# PdeM nanobody: interface design notes

The target is PdeM, the ligase-associated DNA damage response endonuclease from the Bacteroidota/Chlorobiota group. Its binding site poses a mixed chemical problem. A greasy patch formed by Phe44, Ala47, Ile49, Ala50, Ile51 and Phe193 lies beside the positively charged Lys40, Arg85 and Arg174, with histidines and polar loop backbone around them. A binder has to cover the patch and also answer the charge and the exposed backbone.

The binder is a nanobody, which meets this site mainly through its three variable loops, CDR1, CDR2 and CDR3. Both chains are numbered sequentially from their first residue. The structures and the outcomes below are all computed; no laboratory affinity measurement supports them.

Target sequence: MINDLPQIKIKDSTFIALPQKAFFWVEEFTLLLSDIHFGKTATFRAAGIAIPEGSTTDDLKRLSDAVELTNAKKIIFLGDLIHHRTGKTRLITEQLKNWIEKRPDKEFILITGNHDKSSDGISEIPQIKVVDELIIRNKFLLRHHPESQKGFFVICGHLHPAVRLRGTGHDSLRLACTHFSKNMAVLQAFGSFTGTSIIRPEPGDTVFMAHDGEVFSIKY

Starting nanobody sequence: QVQLQESGGGLVQAGGSLRLSCAASAAIDDFDMVGWYRQAPGKERAAAAAAFADGSTYAADSVKGRFTISRDNAKNTVYLQMNSLKPEDTAVYYCAAMDPHSDPPDYWGQGTQVTVSS

Backbone model:
């Protein structure tokens, strides 16, 4: 099952693209994902838009599916886990806390930027280790913002990358993607309802697109 | 800086139709949401309809079935088709867009007046 999914080798590591909009880092037994924005729908409701309830439950189910598919021992969030600006995050925080407490054998790490304060609710979830960035295997640098660092392959989020795929005539499709370049991977946004930024892959780049429960890849 | 420009407002008789346009200076898919708000005389600004990044749409109960939001991505434009107009639909209609990292909507148009006569 997981062996049929698209993957890429970077240095001494193998990264498997998941239909849940996450990556599995095989050698580290680690699930990587970015930009969930739990509580985003509360922002729409505060703006007067009555979005149906259940989006947080749907996102947590998709996250559970990824954990079960991979049996990951560590889950690393590459930033923007809870939508900080609503101030109305208590229910969302409780849902996440309960979800984490059911998985006491798993390690959880949130990577934030140096100017990002912990969200109002993350301090109530002591099982999540919060760091500004993380170096793994002396070769990978995990951070939220897509900033290169000499000597490291950077894994990050924030941009919500997308690629435009063109066919003949008017056939053009904009798909959210994860972008692997020579020295950096920018992860596809995990959360629903997010806008995207078009990227333009260069020769040698690989993009992965999780869409409608499928995963595709294109090598440039 | 994103700019939003509304057009298509005007005077119409009850039962009539109008189509509002909102031209954006950026791709519609760059936003979490692009939508229409309206402010009737003496009322607070309220959401009428919205289109989201995942392709879903919203319409307020007061306009559901009468107003349809749509988009033309090639033109960076969002439309509001307003049918079966009623005098209570009289308002200034504003286009608004929500950036992925912001709340509430960051960008607003100048507004276009819709007046529905009896």
């Amino acid at each position: 099952m997981i062996n049929d999914l698209p993957q890429i080798k970077i240095k001494d590591s193998t990264f498997i693209a998941l239909p849940q909009k996450a990556f599995f880092w095989v050698e580290e037994f680690t699930l990587l994902l970015s930009d969930i924005h739990f509580g985003k729908t509360a922002t729409f409701r505060a703006a007067g838009i009555a979005i149906p309830e259940g989006s947080t439950t749907d996102d947590l189910k998709r996250l559970s599916d990824a954990v079960e598919l991979t049996n990951a021992k560590k889950i690393i969030f590459l930033g923007d886990l809870i939508h900080h600006r609503t101030g109305k995050t208590r229910l969302i925080t409780e849902q996440l806390k309960n979800w984490i407490e059911k998985r006491p054998d798993k390690e959880f790490i949130l990577i934030t930027g140096n100017h990002d304060k912990s969200s109002d609710g993350i301090s109530e979830i002591p099982q999540i280790k919060v760091v500004d960035e993380l170096i793994i295997r002396n070769k990978f640098l995990l951070r939220h913002h897509p900033e290169s660092q000499k000597g490291f392959f950077v894994i990050c989020g924030h941009l919500h990358p997308a690629v435009r795929l063109r066919g003949t005539g008017h056939d053009s499709l904009r798909l959210a993607c994860t972008h692997f370049s020579k020295n950096m991977a920018v992860l596809q946004a995990f959360g629903s309802f997010t806008g995207t930024s078009i990227i333009r892959p260069e020769p040698g780049d690989t993009v992965f697109m999780a869409h409608d429960g499928e995963v595709f890849s294109i090598k440039y | 800086q994103v700019q939003l420009q509304e057009s298509g407002g005007g005077l119409v008789q009850a039962g009539g139709s109008l189509r509002l346009s909102c031209a954006a200076s950026a791709a519609i898919d760059d936003f979490d949401m692009v939508g229409w708000y309206r402010q009737a005389p003496g009322k607070e600004r309220a959401a009428a309809a919205a289109a989201f990044a995942d392709g879903s749409t919203y319409a307020a109960d007061s306009v559901k079935g009468r107003f349809t939001i749509s988009r033309d991505n090639a033109k960076n434009t969002v439309y509001l088709q307003m049918n079966s107009l009623k005098p209570e639909d009289t308002a200034v209609y504003y286009c608004a867009a929500m950036d992925p990292h912001s709340d509430p909507p960051d960008y607003w148009g100048q507004g276009t007046q819709v007046t529905v006569s009896s």

Each step is compared with the reference, the best-ranked design so far. A step that ranks better becomes the new reference; otherwise the reference stays.

Step 1. This step places tryptophan in place of Phe52 (CDR2) and asparagine in place of Ser102 (CDR3). The pair ranks worse, and the reference stays. Phe52 lies against the target's Phe44, Ile49, Ile51 and Phe193, while Ser102 only grazes Arg85. The model places neither new side chain with confidence, so no new contacts can be read. Tryptophan's extra bulk may be hard to fit at 52, but the two changes are not separated.

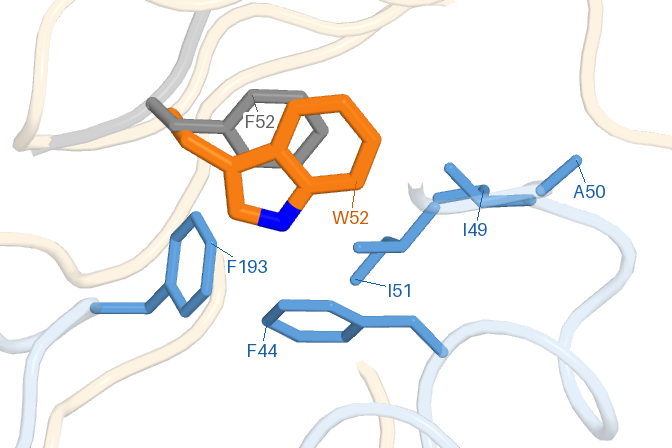
Tryptophan in place of Phe52, near the target's Phe44, Ile49, Ala50, Ile51 and Phe193; the old side chain is gray, the new one orange and the target's residues blue. Dashes in these pictures mark polar contacts in a single prediction; the description keeps to bonds found in a majority of the models.

Step 2. Alanine in place of Ser102, in CDR3, is predicted to be harmless: the design ranks about level with the reference, which is kept. The serine has only a marginal contact with the target's Arg85, and the alanine has equally slight ones with Thr43 and His83. Nearby, the nanobody's Met98 no longer rests on Thr43. The small effect probably reflects how little the serine contributes.

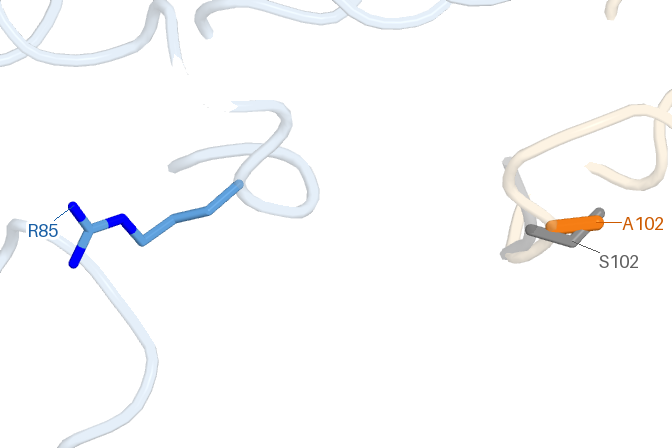
Alanine in place of Ser102, with the target's Arg85.

Step 3. Tryptophan in place of Tyr58, in CDR2, is predicted to boost binding, and it becomes part of the reference. Both side chains pack against the target's Ile49 and Ala50, but the tryptophan also hydrogen-bonds to the backbone of Ala50. Asp32 of the nanobody loses its packing against Lys40. A likely reason for the gain is that a large aromatic ring with a polar group suits a greasy surface with exposed backbone.

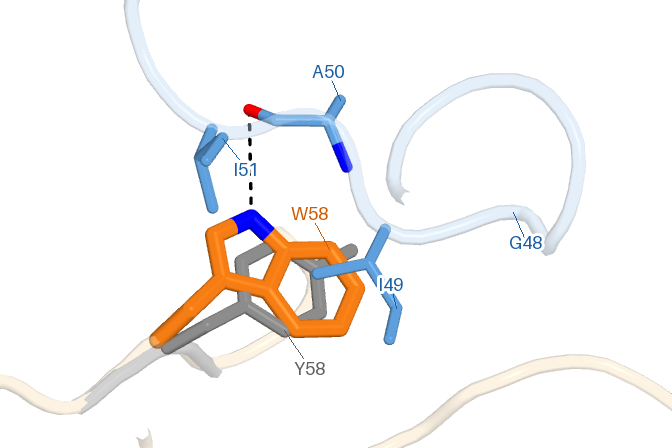
Tryptophan in place of Tyr58, with the target's Gly48, Ile49, Ala50 and Ile51.

Step 4. With tyrosine in place of Asp103, in CDR3, the design ranks about the same, and the reference stays. The aspartate packs against the target's Thr43, His83 and Thr86 and hydrogen-bonds to His83. The tyrosine gives up that bond and lies against Thr43, Ala46 and Arg85 instead, while the nanobody's Asp32 packs on Lys40 again. Lost polar contact and gained aromatic contact may roughly cancel.

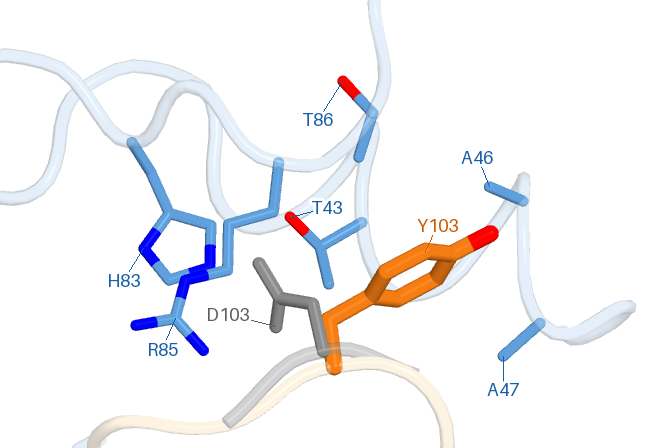
Tyrosine in place of Asp103, with the target's Thr43, Ala46, Ala47, His83, Arg85 and Thr86.

Step 5. Four changes arrive together: methionine in place of Ala53 and of Asp54 (both CDR2), glutamine in place of Pro100 and glutamate in place of Ser102 (both CDR3). The combination ranks far worse and is not adopted. In the reference, Ala53 packs on the target's Phe193 and Thr194, Asp54 on Phe193 and Pro100 on Gly195, while Ser102 has no lasting contact. None of the four replacements is placed confidently, so the contacts cannot show which of them does the damage.

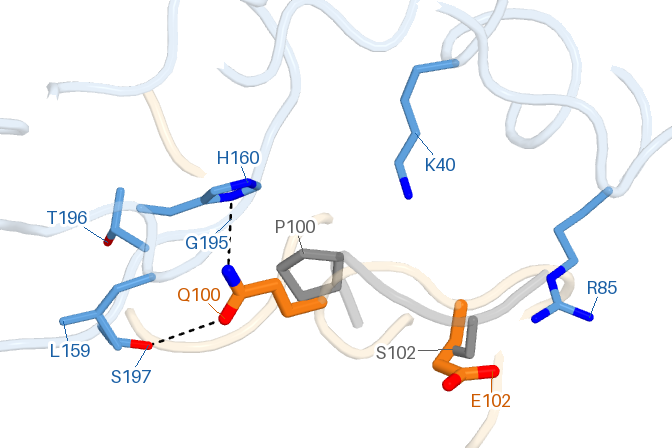
Glutamine in place of Pro100 and glutamate in place of Ser102, with the target's Lys40, Arg85, Leu159, His160, Gly195, Thr196 and Ser197.

Step 6. Serine in place of Asp30, in CDR1, makes almost no difference to the ranking, so the reference is unchanged. The aspartate forms a salt bridge with the target's Arg174; the serine has only faint contacts with Arg174, Gly195 and Thr196. Elsewhere, the nanobody's Asp32 regains packing on Lys40. The salt bridge at position 30 seems to add little net benefit, perhaps because a charged pair must give up water to form.

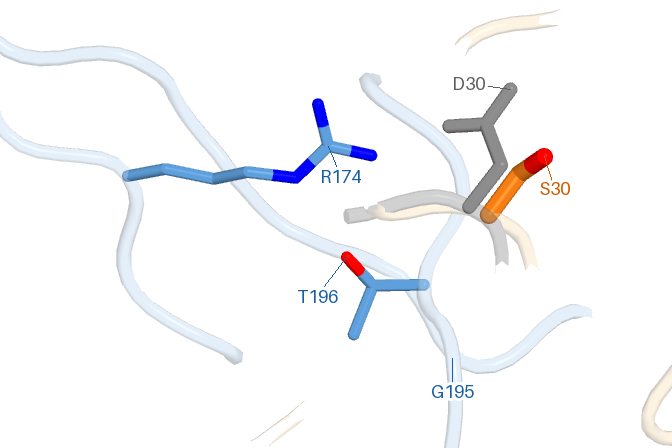
Serine in place of Asp30, with the target's Arg174, Gly195 and Thr196.

Step 7. Leucine replaces Asp32 (CDR1) and isoleucine replaces Met98 (CDR3). Together they are predicted to diminish binding by a large margin, and the reference stays. Asp32 makes a salt bridge with the target's Lys40, packs on Phe44 and hydrogen-bonds to the backbone of Gly195; Met98 packs on Thr43 and Phe44. Neither new side chain has a confident position. Leucine cannot pair with a lysine's charge, which may explain much of the drop, though the isoleucine's share is unknown.

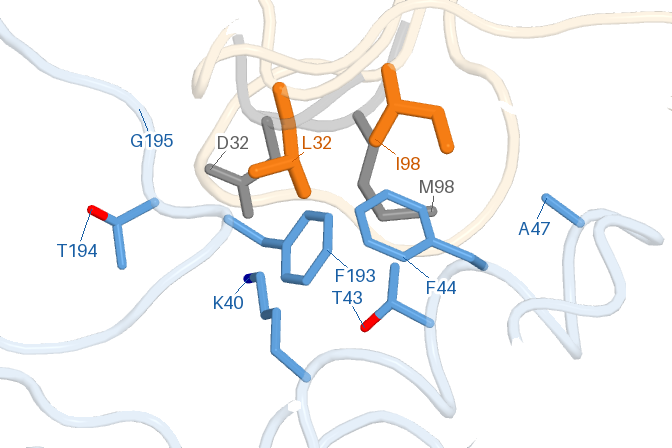
Leucine in place of Asp32 and isoleucine in place of Met98, with the target's Lys40, Thr43, Phe44, Ala47, Phe193, Thr194 and Gly195.

Step 8. Phenylalanine in place of Trp58, in CDR2, ranks worse, and the tryptophan stays. The new ring still packs on the target's Ile49 and Ala50, but the hydrogen bond to the backbone of Ala50 is gone. Phenylalanine's side chain has no polar group to make it, and that loss is the likeliest cause.

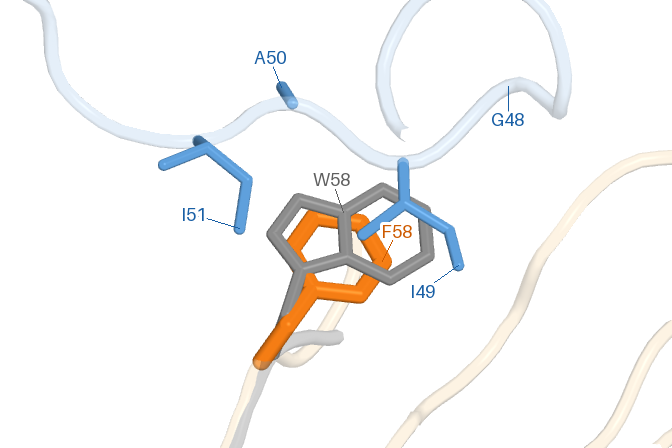
Phenylalanine in place of Trp58, with the target's Gly48, Ile49, Ala50 and Ile51.

Step 9. Here tyrosine replaces Trp58 (CDR2), and in CDR3 leucine replaces Met98, alanine replaces Ser102 and glycine replaces Asp103. The set is expected to reduce affinity strongly, and the reference is kept. At stake are the tryptophan's contacts with the target's Ile49 and Ala50, the methionine's with Thr43 and Phe44, and the aspartate's with Thr43, His83 and Thr86. No replacement is placed confidently. Alanine at 102 is harmless alone in step 2, so the trouble probably lies among the other three, but which of them matters most is open.

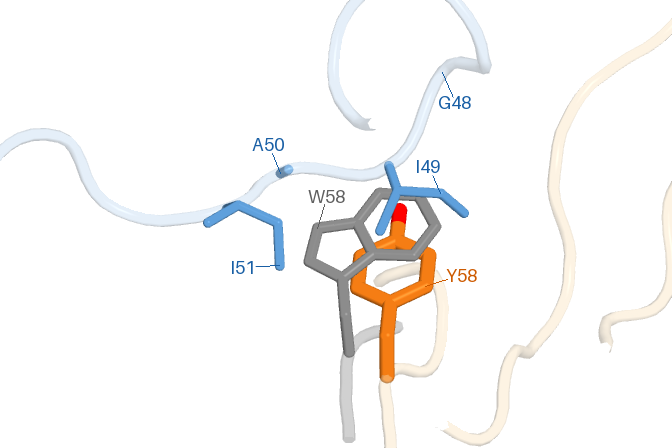
Tyrosine in place of Trp58, with the target's Gly48, Ile49, Ala50 and Ile51.

Step 10. Glycine in place of Asp29 (CDR1) and isoleucine in place of Phe52 (CDR2) together rank better and form the new reference. Position 29 keeps its backbone-to-backbone hydrogen bond with the target's Thr196 but loses its packing on Arg174. Isoleucine still covers Phe44, Ile51 and Phe193, though not Ile49, and the nanobody's Met33 now reaches Phe44. A smaller greasy side chain may suit position 52, but the two changes are not tested apart.

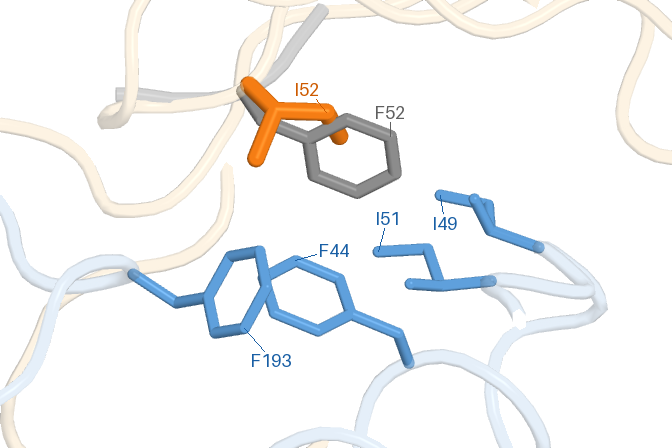
Isoleucine in place of Phe52, with the target's Phe44, Ile49, Ile51 and Phe193.

Step 11. Valine in place of Gly29, in CDR1, is predicted to be harmful, so the glycine remains. The valine packs on the target's Arg174 and keeps the backbone bond with Thr196. In exchange, the nanobody's Met33 loses Phe44, and its Asp103 loses a salt bridge with Arg85. Those losses may outweigh the one added contact.

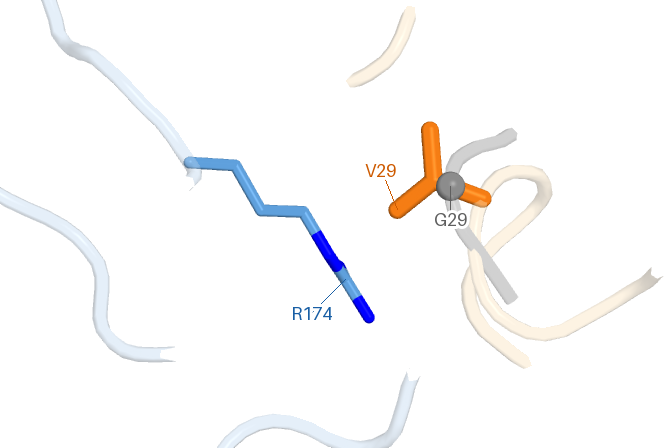
Valine in place of Gly29, with the target's Arg174.

Step 12. Glutamate replaces Gly29, serine replaces Asp30 and phenylalanine replaces Met33, all in CDR1, while asparagine replaces Asp106 in CDR3. As a group they are expected to enhance affinity, and all four are carried forward. Glutamate packs on the target's Arg174 and forms a salt bridge with it, as Asp30 did before; the serine barely contacts the target. Phe33 keeps Phe44 and Ile49 and adds the target's Ala47. Position 106 has no steady contact before or after, and the nanobody's own Ala47 now packs on Gly48. Acidic charge at 29 and a larger ring at 33 plausibly help, but no single change can be credited.

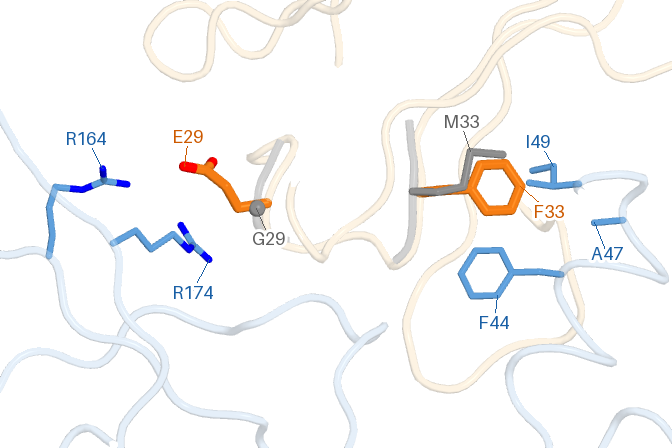
Glutamate in place of Gly29 and phenylalanine in place of Met33, with the target's Phe44, Ala47, Ile49, Arg164 and Arg174.

Step 13. Arginine in place of Ile52 (CDR2) and glutamate in place of Asp103 (CDR3) rank worse together, and the reference stands. On paper the contacts grow: the arginine packs on the target's Phe44 and Phe193 and hydrogen-bonds to the backbone of Ala50, and the glutamate adds hydrogen bonds to Thr43, His83 and the backbone of Arg85 and Thr86. The contact list therefore does not explain the result. One possibility is the cost of setting a charged arginine against a greasy patch.

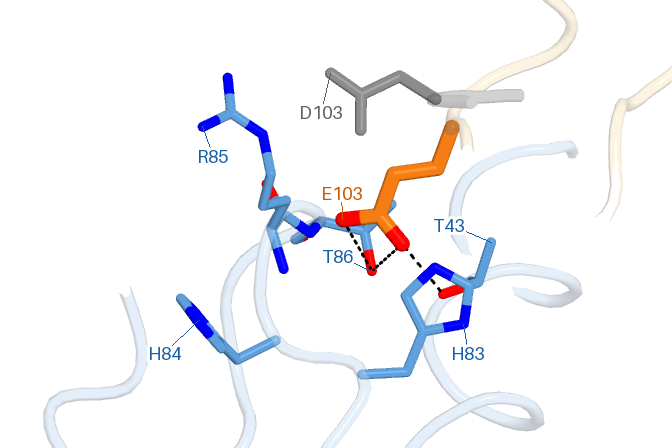
Glutamate in place of Asp103, with the target's Thr43, His83, His84, Arg85 and Thr86.

Step 14. Serine in place of Ala53, in CDR2, leaves the ranking about where it was, and the alanine is retained. Both pack on the target's Phe193 and Thr194, and the serine adds hydrogen bonds to the backbone of both. That gain may be offset by the cost of stripping water from a polar group.

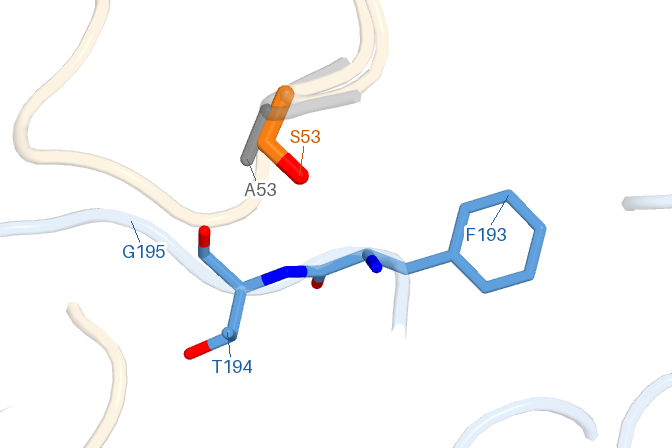
Serine in place of Ala53, with the target's Phe193, Thr194 and Gly195.

Step 15. Alanine in place of Ser102 and glutamate in place of Pro104, both in CDR3, rank better together and enter the reference. The contacts say little about why: the alanine only grazes the target's Thr43 and His83, and position 104 has no steady contact before or after. Glutamate's negative charge may suit a site rich in positive charge, but that is a guess.

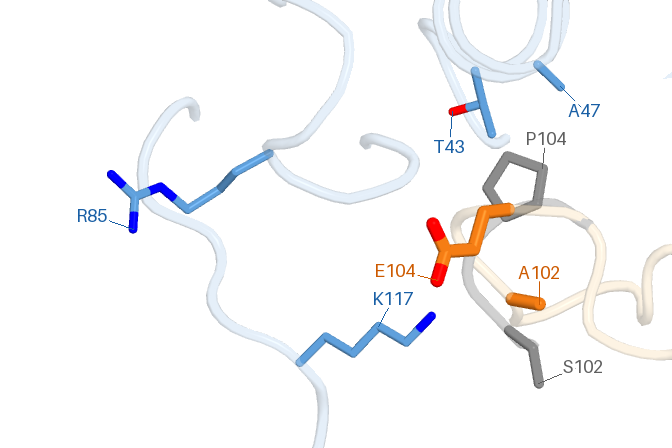
Alanine in place of Ser102 and glutamate in place of Pro104, with the target's Thr43, Ala47, Arg85 and Lys117.

The design from step 15 is the best overall and ranks far better than the starting nanobody.

Final nanobody sequence: QVQLQESGGGLVQAGGSLRLSCAASAAIESFDFVGWYRQAPGKERAAAAAAIADGSTWAADSVKGRFTISRDNAKNTVYLQMNSLKPEDTAVYYCAAMDPHADEPNYWGQGTQVTVSS

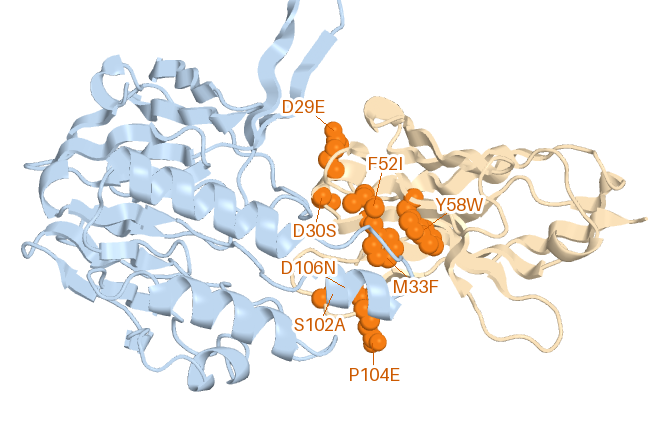
The whole final complex, with the target pale blue, the nanobody pale orange and the side chains that differ from the start shown as orange spheres.

## What this target wants from a binder

The predictions favor a greasy core with polar contacts at its edges. At position 58, tryptophan is the clearest preference: it ranks above both tyrosine and phenylalanine in single changes, packing on the target's Ile49 and Ala50 while bonding to backbone. Position 52 seems to want a medium-sized greasy side chain such as isoleucine; tryptophan and arginine there both rank worse, though always with a second change. Phenylalanine at 33 looks favorable against Phe44, Ala47 and Ile49, but it is tested only in a group.

Around the core, the predictions favor keeping Asp32 to face Lys40 and the Gly195 backbone. Near Arg174, glutamate at 29 appears in the best design, valine at 29 is best avoided, and the acid at 30 is dispensable. Position 53 accepts alanine or serine. Met98 and Asp103 are safest left alone: replacements at 98 appear only in poorly ranked combinations, and at 103 only tyrosine proves harmless. Alanine suits 102, and glutamate at 104 is worth keeping, though its contacts do not explain its value.